# Editing a helical minibinder against an SCP2 domain-containing protein

The starting design is a 74-residue minibinder that lays its second and third helices against a mostly helical patch of an SCP2 domain-containing protein.

Target sequence: MVKFLSEEWLEQCKRYMHEKLDPEKDLKNVTTSLLGVVEHIPPENSTMNFYLNIDNGKLTDFTVSSGDSYEKEAEFVIMGSYGTFRGILKGETNMTIALLKNRLKLQGNKIKALRLMKPLDGVIASLREVTDEFEE

Starting binder: MVDPHFREFYRALRALYNAPPPDHPREMAKVLRAIGDIRAAIARLPPEEQPAAQDRLDRAIEDFLNVVAYVNSN

Modelled complex:
Amino acid sequence: MVKFLSEEWLEQCKRYMHEKLDPEKDLKNVTTSLLGVVEHIPPENSTMNFYLNIDNGKLTDFTVSSGDSYEKEAEFVIMGSYGTFRGILKGETNMTIALLKNRLKLQGNKIKALRLMKPLDGVIASLREVTDEFEE
Amino acid sequence: MVDPHFREFYRALRALYNAPPPDHPREMAKVLRAIGDIRAAIARLPPEEQPAAQDRLDRAIEDFLNVVAYVNSN
């Protein structure tokens, strides 16, 4: 059982992306970075964030931290509730739909995000494949 | 009145669908602006009319994503 945003989740996501994703075929040799800000996490209504950096389709950094503040700049920042991220990871919606329906807020170039929809969905699919358990 | 904004959205969407690859970023931006215009129009509706208009926008957004997937593949 791998709980979303846990240390084991982070390790399993790194392993999955390293072993299962082809830098060219799956990630289109993308160079980008993403910060996900997850708000209203049960039971304490806390905030956590995850950061990933991809260089030519290869994951070079992936971290999770607590709170609202972070030291790293990212090309795209997505912000939303724990419930919204849970729905994405359960396959009930996807990140792009959630962004366009204003369920997630985006800081970053929306046109470039739309052009990168396929590799970004590949990243999210990796997170989805690893995540088994959520806070209730 | 939201109908004119939805009409403009689908006009922009067809332009994106038919656009050659160099024009895709520009045409996507036009569709995004049309979505913003629809949202502003919905906000001006009486509250009881807003849910139905929002459902219509949700379907339009799904149409947009299908077109984006198509043009990104071609």

On binder helix 2, M28, A29 and L32 gather around target I111, with M28 and L32 also reaching L114, while R39 hydrogen bonds to the backbone of target L100. On helix 3, I61, F64, L65 and V68 cover a largely hydrophobic surface formed by target T96, I97, L100, L114 and M117. Binder D58 and N72 flank that stretch.

All structures and binding changes here are computational predictions, not experimental observations. Each round edits the best binder so far, called the parent sequence. Residues numbered above 74 always belong to the target.

## Round 1: D58I

Predicted binding under D58I is severely impaired. D58 rests against target K101, and with isoleucine there the binder has no reliable placement. An acidic group plausibly suits the neighbouring lysine better than a branched hydrocarbon does.

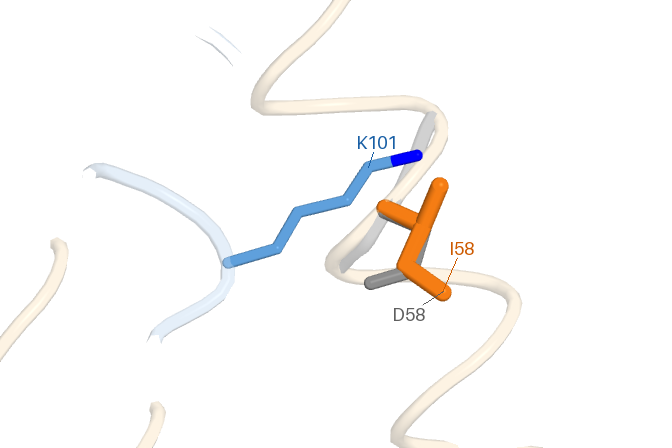
D58I overlaid on the parent's pose near target K101, with the old side chain gray, the new one orange and target residues blue. These views use one predicted model apiece and draw its polar contacts as dashes; the discussion ignores those that don't recur across predictions.

## Round 2: M28S

If the binder is given M28S, it will likely bind far worse. Methionine spans target I111, L114 and R115, whereas the serine variant cannot be docked with confidence. Serine is probably too short and polar to cover that surface.

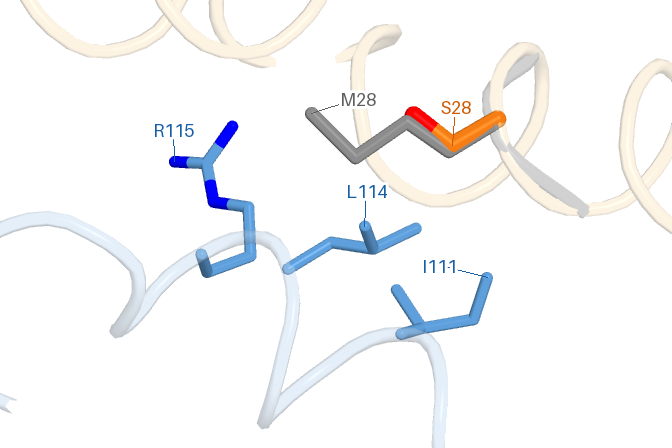
M28S overlaid on the parent's pose, with target I111, L114 and R115.

## Round 3: V68I/N74Q

In predicted binding, V68I/N74Q is an improvement, and it becomes the parent sequence. I68 touches target L114 and M117 as valine did, and position 74 makes no lasting contact before or after. Elsewhere, binder P25 meets target R115, while L65 leaves L100. Isoleucine's extra carbon may fill the space better, but the two edits cannot be credited separately.

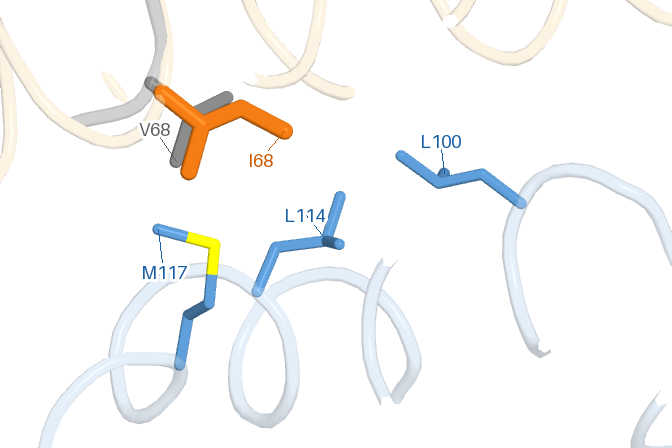
V68I with target L100, L114 and M117.

## Round 4: P25E

Here the edit is P25E, which enhances modelled binding and is carried forward. Proline touched only target R115, while glutamate lies against both I111 and R115. Binder H24 and N72 also gain hydrogen bonds to R115. A negative charge nearby may help position that arginine, although no salt bridge appears.

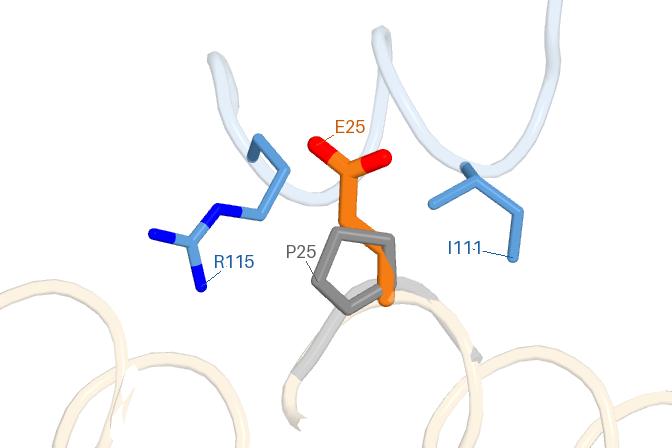
P25E with target I111 and R115.

## Round 5: M28E

All told, the M28E variant is predicted to bind much more weakly. The parent's methionine sits against target I111 and R115, and glutamate leaves no dependable pose. Even beside an arginine, this position seems to need nonpolar packing.

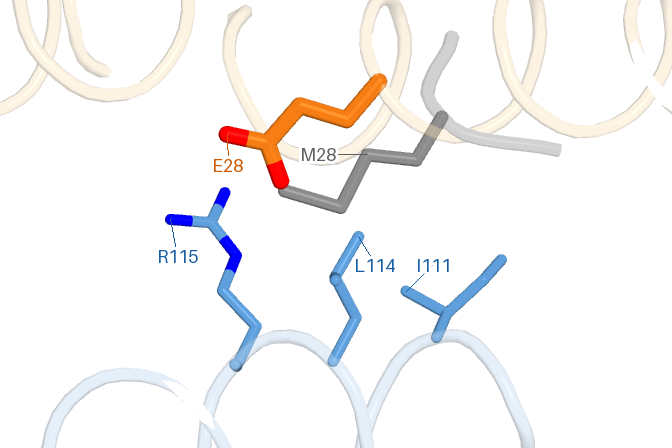
M28E with target I111, L114 and R115.

## Round 6: R39K

When R39K is applied, predicted binding stays about the same, so the parent sequence stands. Lysine keeps the hydrogen bond to the target L100 backbone and adds one to N102, in a loop. Binder D58 gains a salt bridge with K101, but L32 loses K110 and I61 loses K101. These changes may simply cancel.

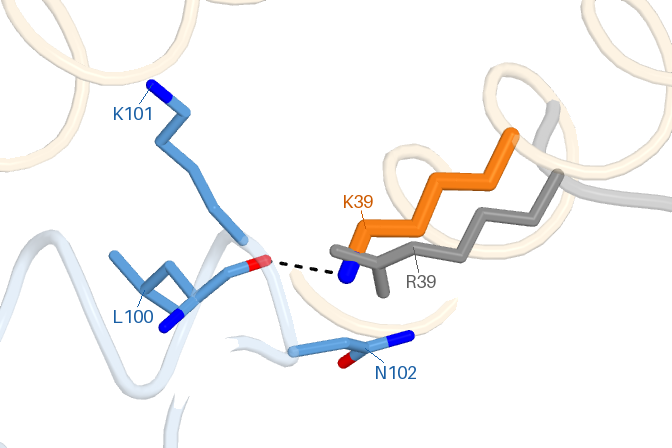
R39K with target L100, K101 and N102.

## Round 7: E25L/I68W

Computed binding under E25L/I68W is badly impaired. In the parent, E25 contacts target I111 and R115, and I68 contacts L114 and M117. The variant has no convincing placement. Tryptophan could be too bulky, but this pair alone cannot assign the blame.

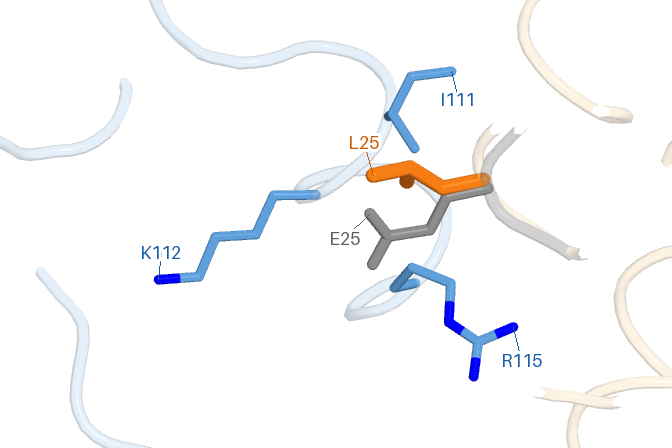
E25L overlaid on the parent's pose, with target I111, K112 and R115.

## Round 8: E25L

Given E25L alone, the binder is expected to bind far worse. The arrangement against target I111 and R115 again gives way to an uncertain pose, suggesting that leucine is a poor substitute for an acid beside the arginine. This edit suffices for a large loss, so the effect of I68W remains unknown.

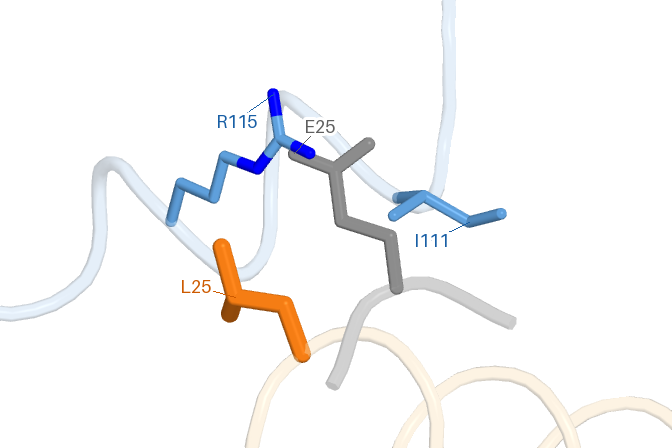
E25L with target I111 and R115.

## Round 9: L32Q

In modelled binding, L32Q is a large step backward. Leucine nestles against target K110, I111 and L114, and no trustworthy complex emerges with glutamine. The likely cost is burying a polar amide among hydrocarbon groups.

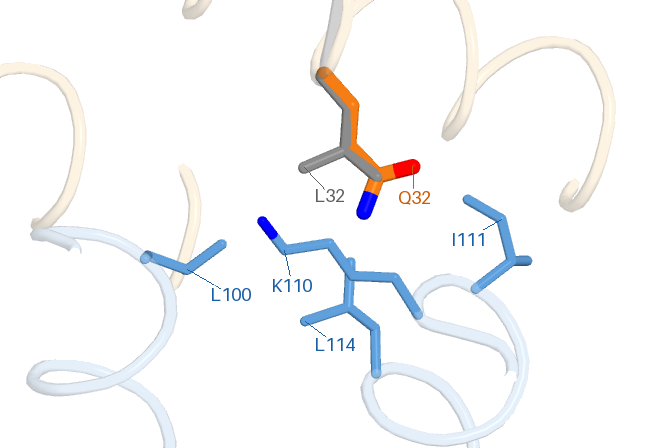
L32Q overlaid on the parent's pose, with target L100, K110, I111 and L114.

## Round 10: N72Q

Next comes N72Q, which sharply diminishes predicted binding. N72 hydrogen bonds to the backbones of target L114 and R115, and also bonds to and leans on the R115 side chain. Glutamine offers the same amide, yet yields no secure pose. Its extra methylene probably pushes the amide out of register.

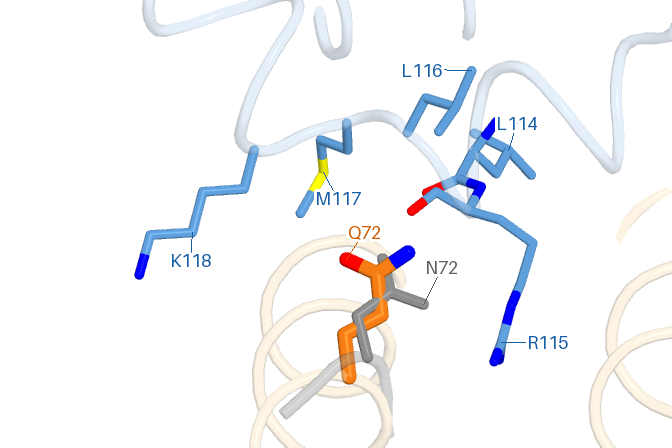
N72Q overlaid on the parent's pose, with target L114 through K118.

## Round 11: H24R/I68V

Overall, the H24R/I68V variant is computed to bind much more weakly. It replaces the histidine bonded to target R115 and trims the side chain facing L114 and M117, leaving the placement unresolved. The starting design docked with V68, so repulsion between R24 and target R115 is a reasonable suspicion, though H24R is not tested alone.

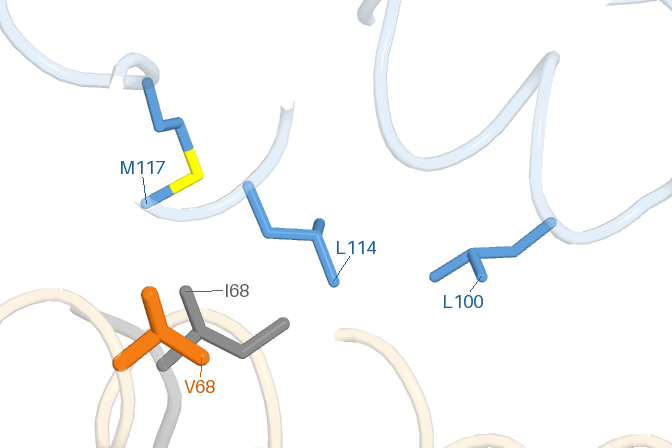
I68V with target L100, L114 and M117.

## Round 12: R39L

With R39L applied, binding is expected to weaken greatly. Arginine donates a hydrogen bond to the target L100 backbone, as lysine can. Leucine's side chain cannot, which may explain why this variant finds no reliable pose.

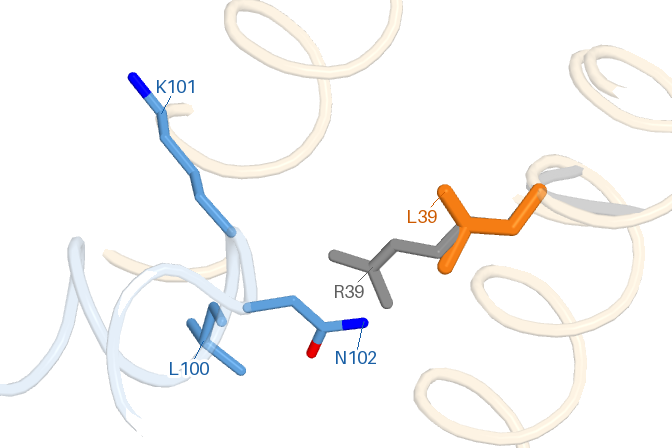
R39L overlaid on the parent's pose, with target L100, K101 and N102.

## Round 13: F64K/L65Q

Predicted binding under F64K/L65Q is heavily impaired. F64 covers target L100 and L114, and L65 covers T96, I97 and L100. With both replaced, the model cannot settle on a complex. A charge against two leucines looks costly, but neither edit is isolated.

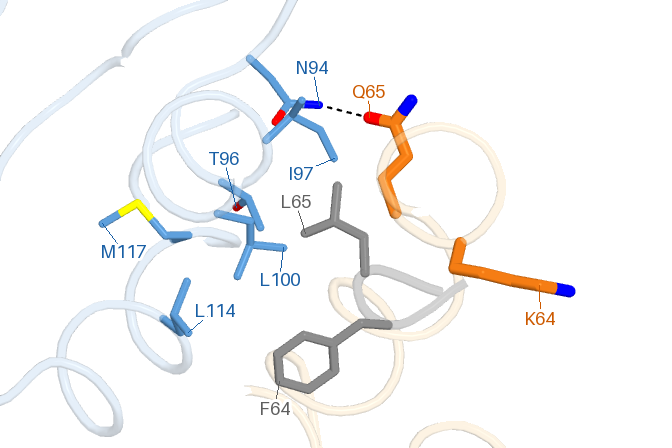
F64K/L65Q with target N94, T96, I97, L100, L114 and M117.

## Round 14: L65A

If the binder is given L65A, it is predicted to bind better, and this becomes the parent sequence. Of leucine's contacts with target T96, I97 and L100, alanine keeps only I97. Binder H24 now rests against R115, while F64 loses L114. The contacts do not readily explain the gain.

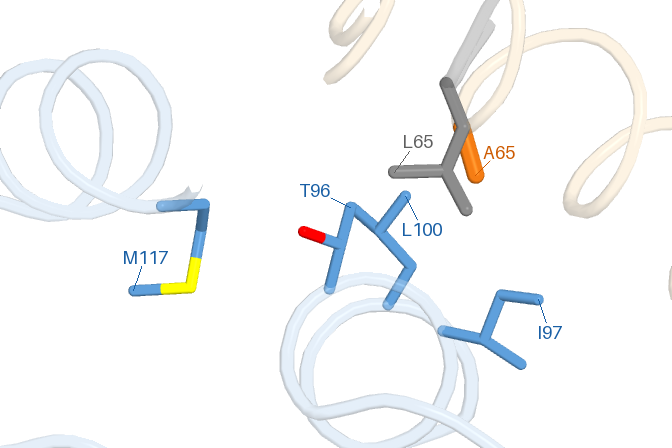
L65A with target T96, I97, L100 and M117.

## Round 15: M28A

In computed binding, M28A is a major step backward. Methionine lies against target R115 in this parent, whereas alanine only grazes I111. Binder H24 also loses its packing against R115, and N72 its hydrogen bond to that side chain. Bulk at position 28 may help hold the arginine where its other partners can reach it.

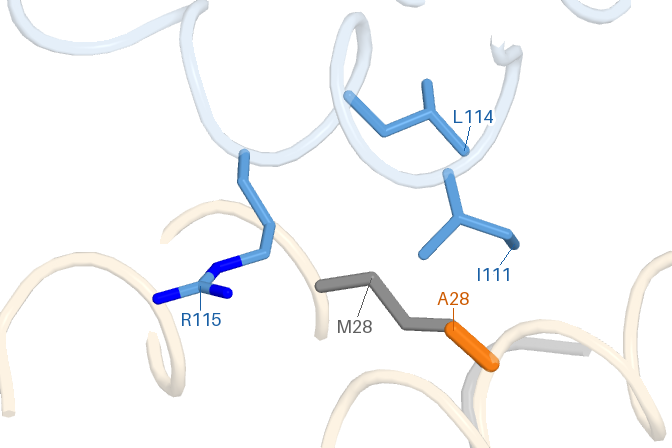
M28A with target I111, L114 and R115.

## Round 16: M28I

Here the edit is M28I, which leaves predicted binding essentially unaffected and is not kept. Isoleucine retains the contact with target R115 and adds I111, while binder L32 loses I111. Set beside serine, glutamate and alanine, it suggests that hydrophobic bulk matters more than methionine specifically.

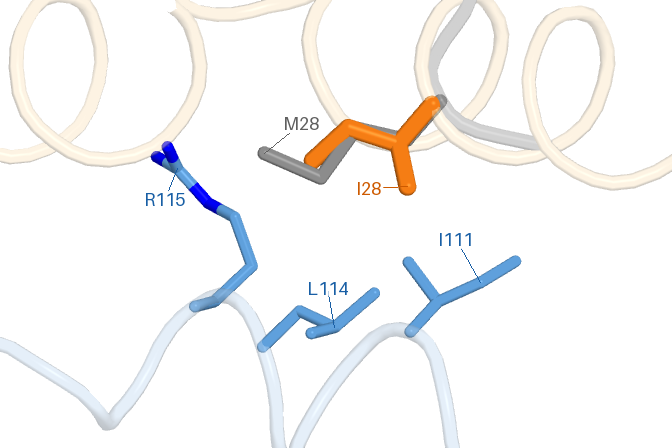
M28I with target I111, L114 and R115.

## Round 17: A65H

All told, the A65H variant is modelled to bind about as well as the parent sequence, so alanine stays. Histidine keeps target I97, adds T96 and M117, and hydrogen bonds to N94. Binder F64 regains L114, and I68 regains M117. Position 65 apparently has room for a larger residue, but the extra contacts bring no clear advantage.

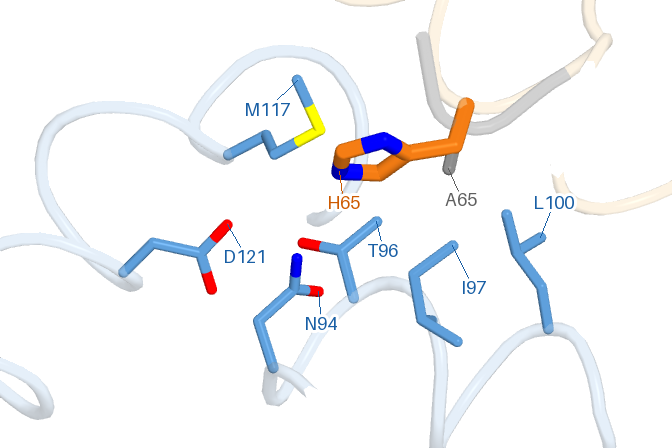
A65H with target N94, T96, I97, L100, M117 and D121.

## Round 18: I61Y

When I61Y is applied, binding is expected to weaken. Tyrosine touches target L100 and K101 as isoleucine did, and binder M28 and I68 gain L114 and L100, respectively. However, R39 loses its bond to the L100 backbone and E62 loses its salt bridge with K101, while D58 trades packing against K101 for a salt bridge. The larger ring may be displacing these polar neighbours.

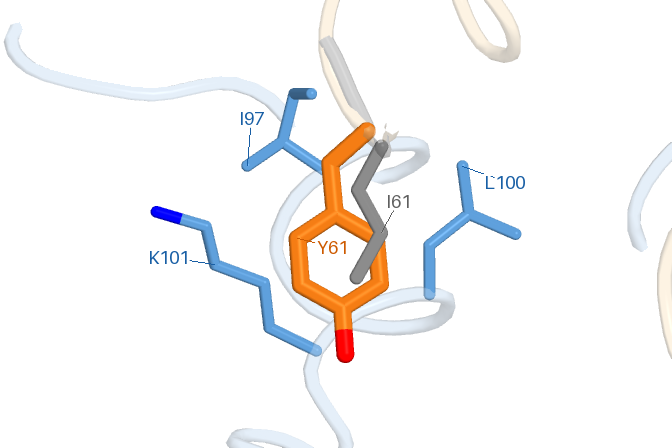
I61Y with target I97, L100 and K101.

## The best design and what the target favors

The top-ranked design comes from round 14. It carries P25E/L65A/V68I/N74Q and is predicted to bind far better than the start, with a confidently modelled interface.

Final binder: MVDPHFREFYRALRALYNAPPPDHEREMAKVLRAIGDIRAAIARLPPEEQPAAQDRLDRAIEDFANVIAYVNSQ

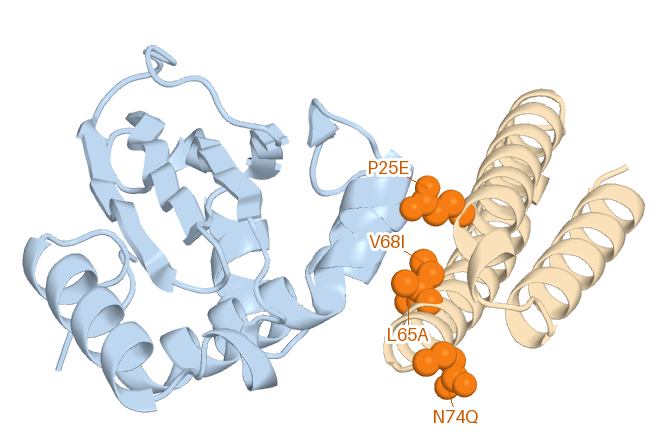
The final complex, with the target pale blue, the binder pale orange and side chains that differ from the start as orange spheres.

The predictions favor a hydrophobic centre on the binder: methionine or isoleucine at 28, leucine at 32 against target I111 and L114, and isoleucine over tyrosine at 61. F64 and I68 complete this surface over target L100 and L114, though they are only edited in pairs with other positions. At 65, alanine beats leucine and histidine does about as well as alanine.

Around that centre, they favor well-placed polar groups. Target R115 is best met by binder H24, E25 and N72, the L100 backbone by arginine or lysine at 39, and K101 by the acidic D58, with E62 supplying a salt bridge. The changes to avoid are small or charged residues at 28, a polar residue at 32, hydrophobic replacements such as leucine at 25 or 39 and isoleucine at 58, and a longer amide at 72.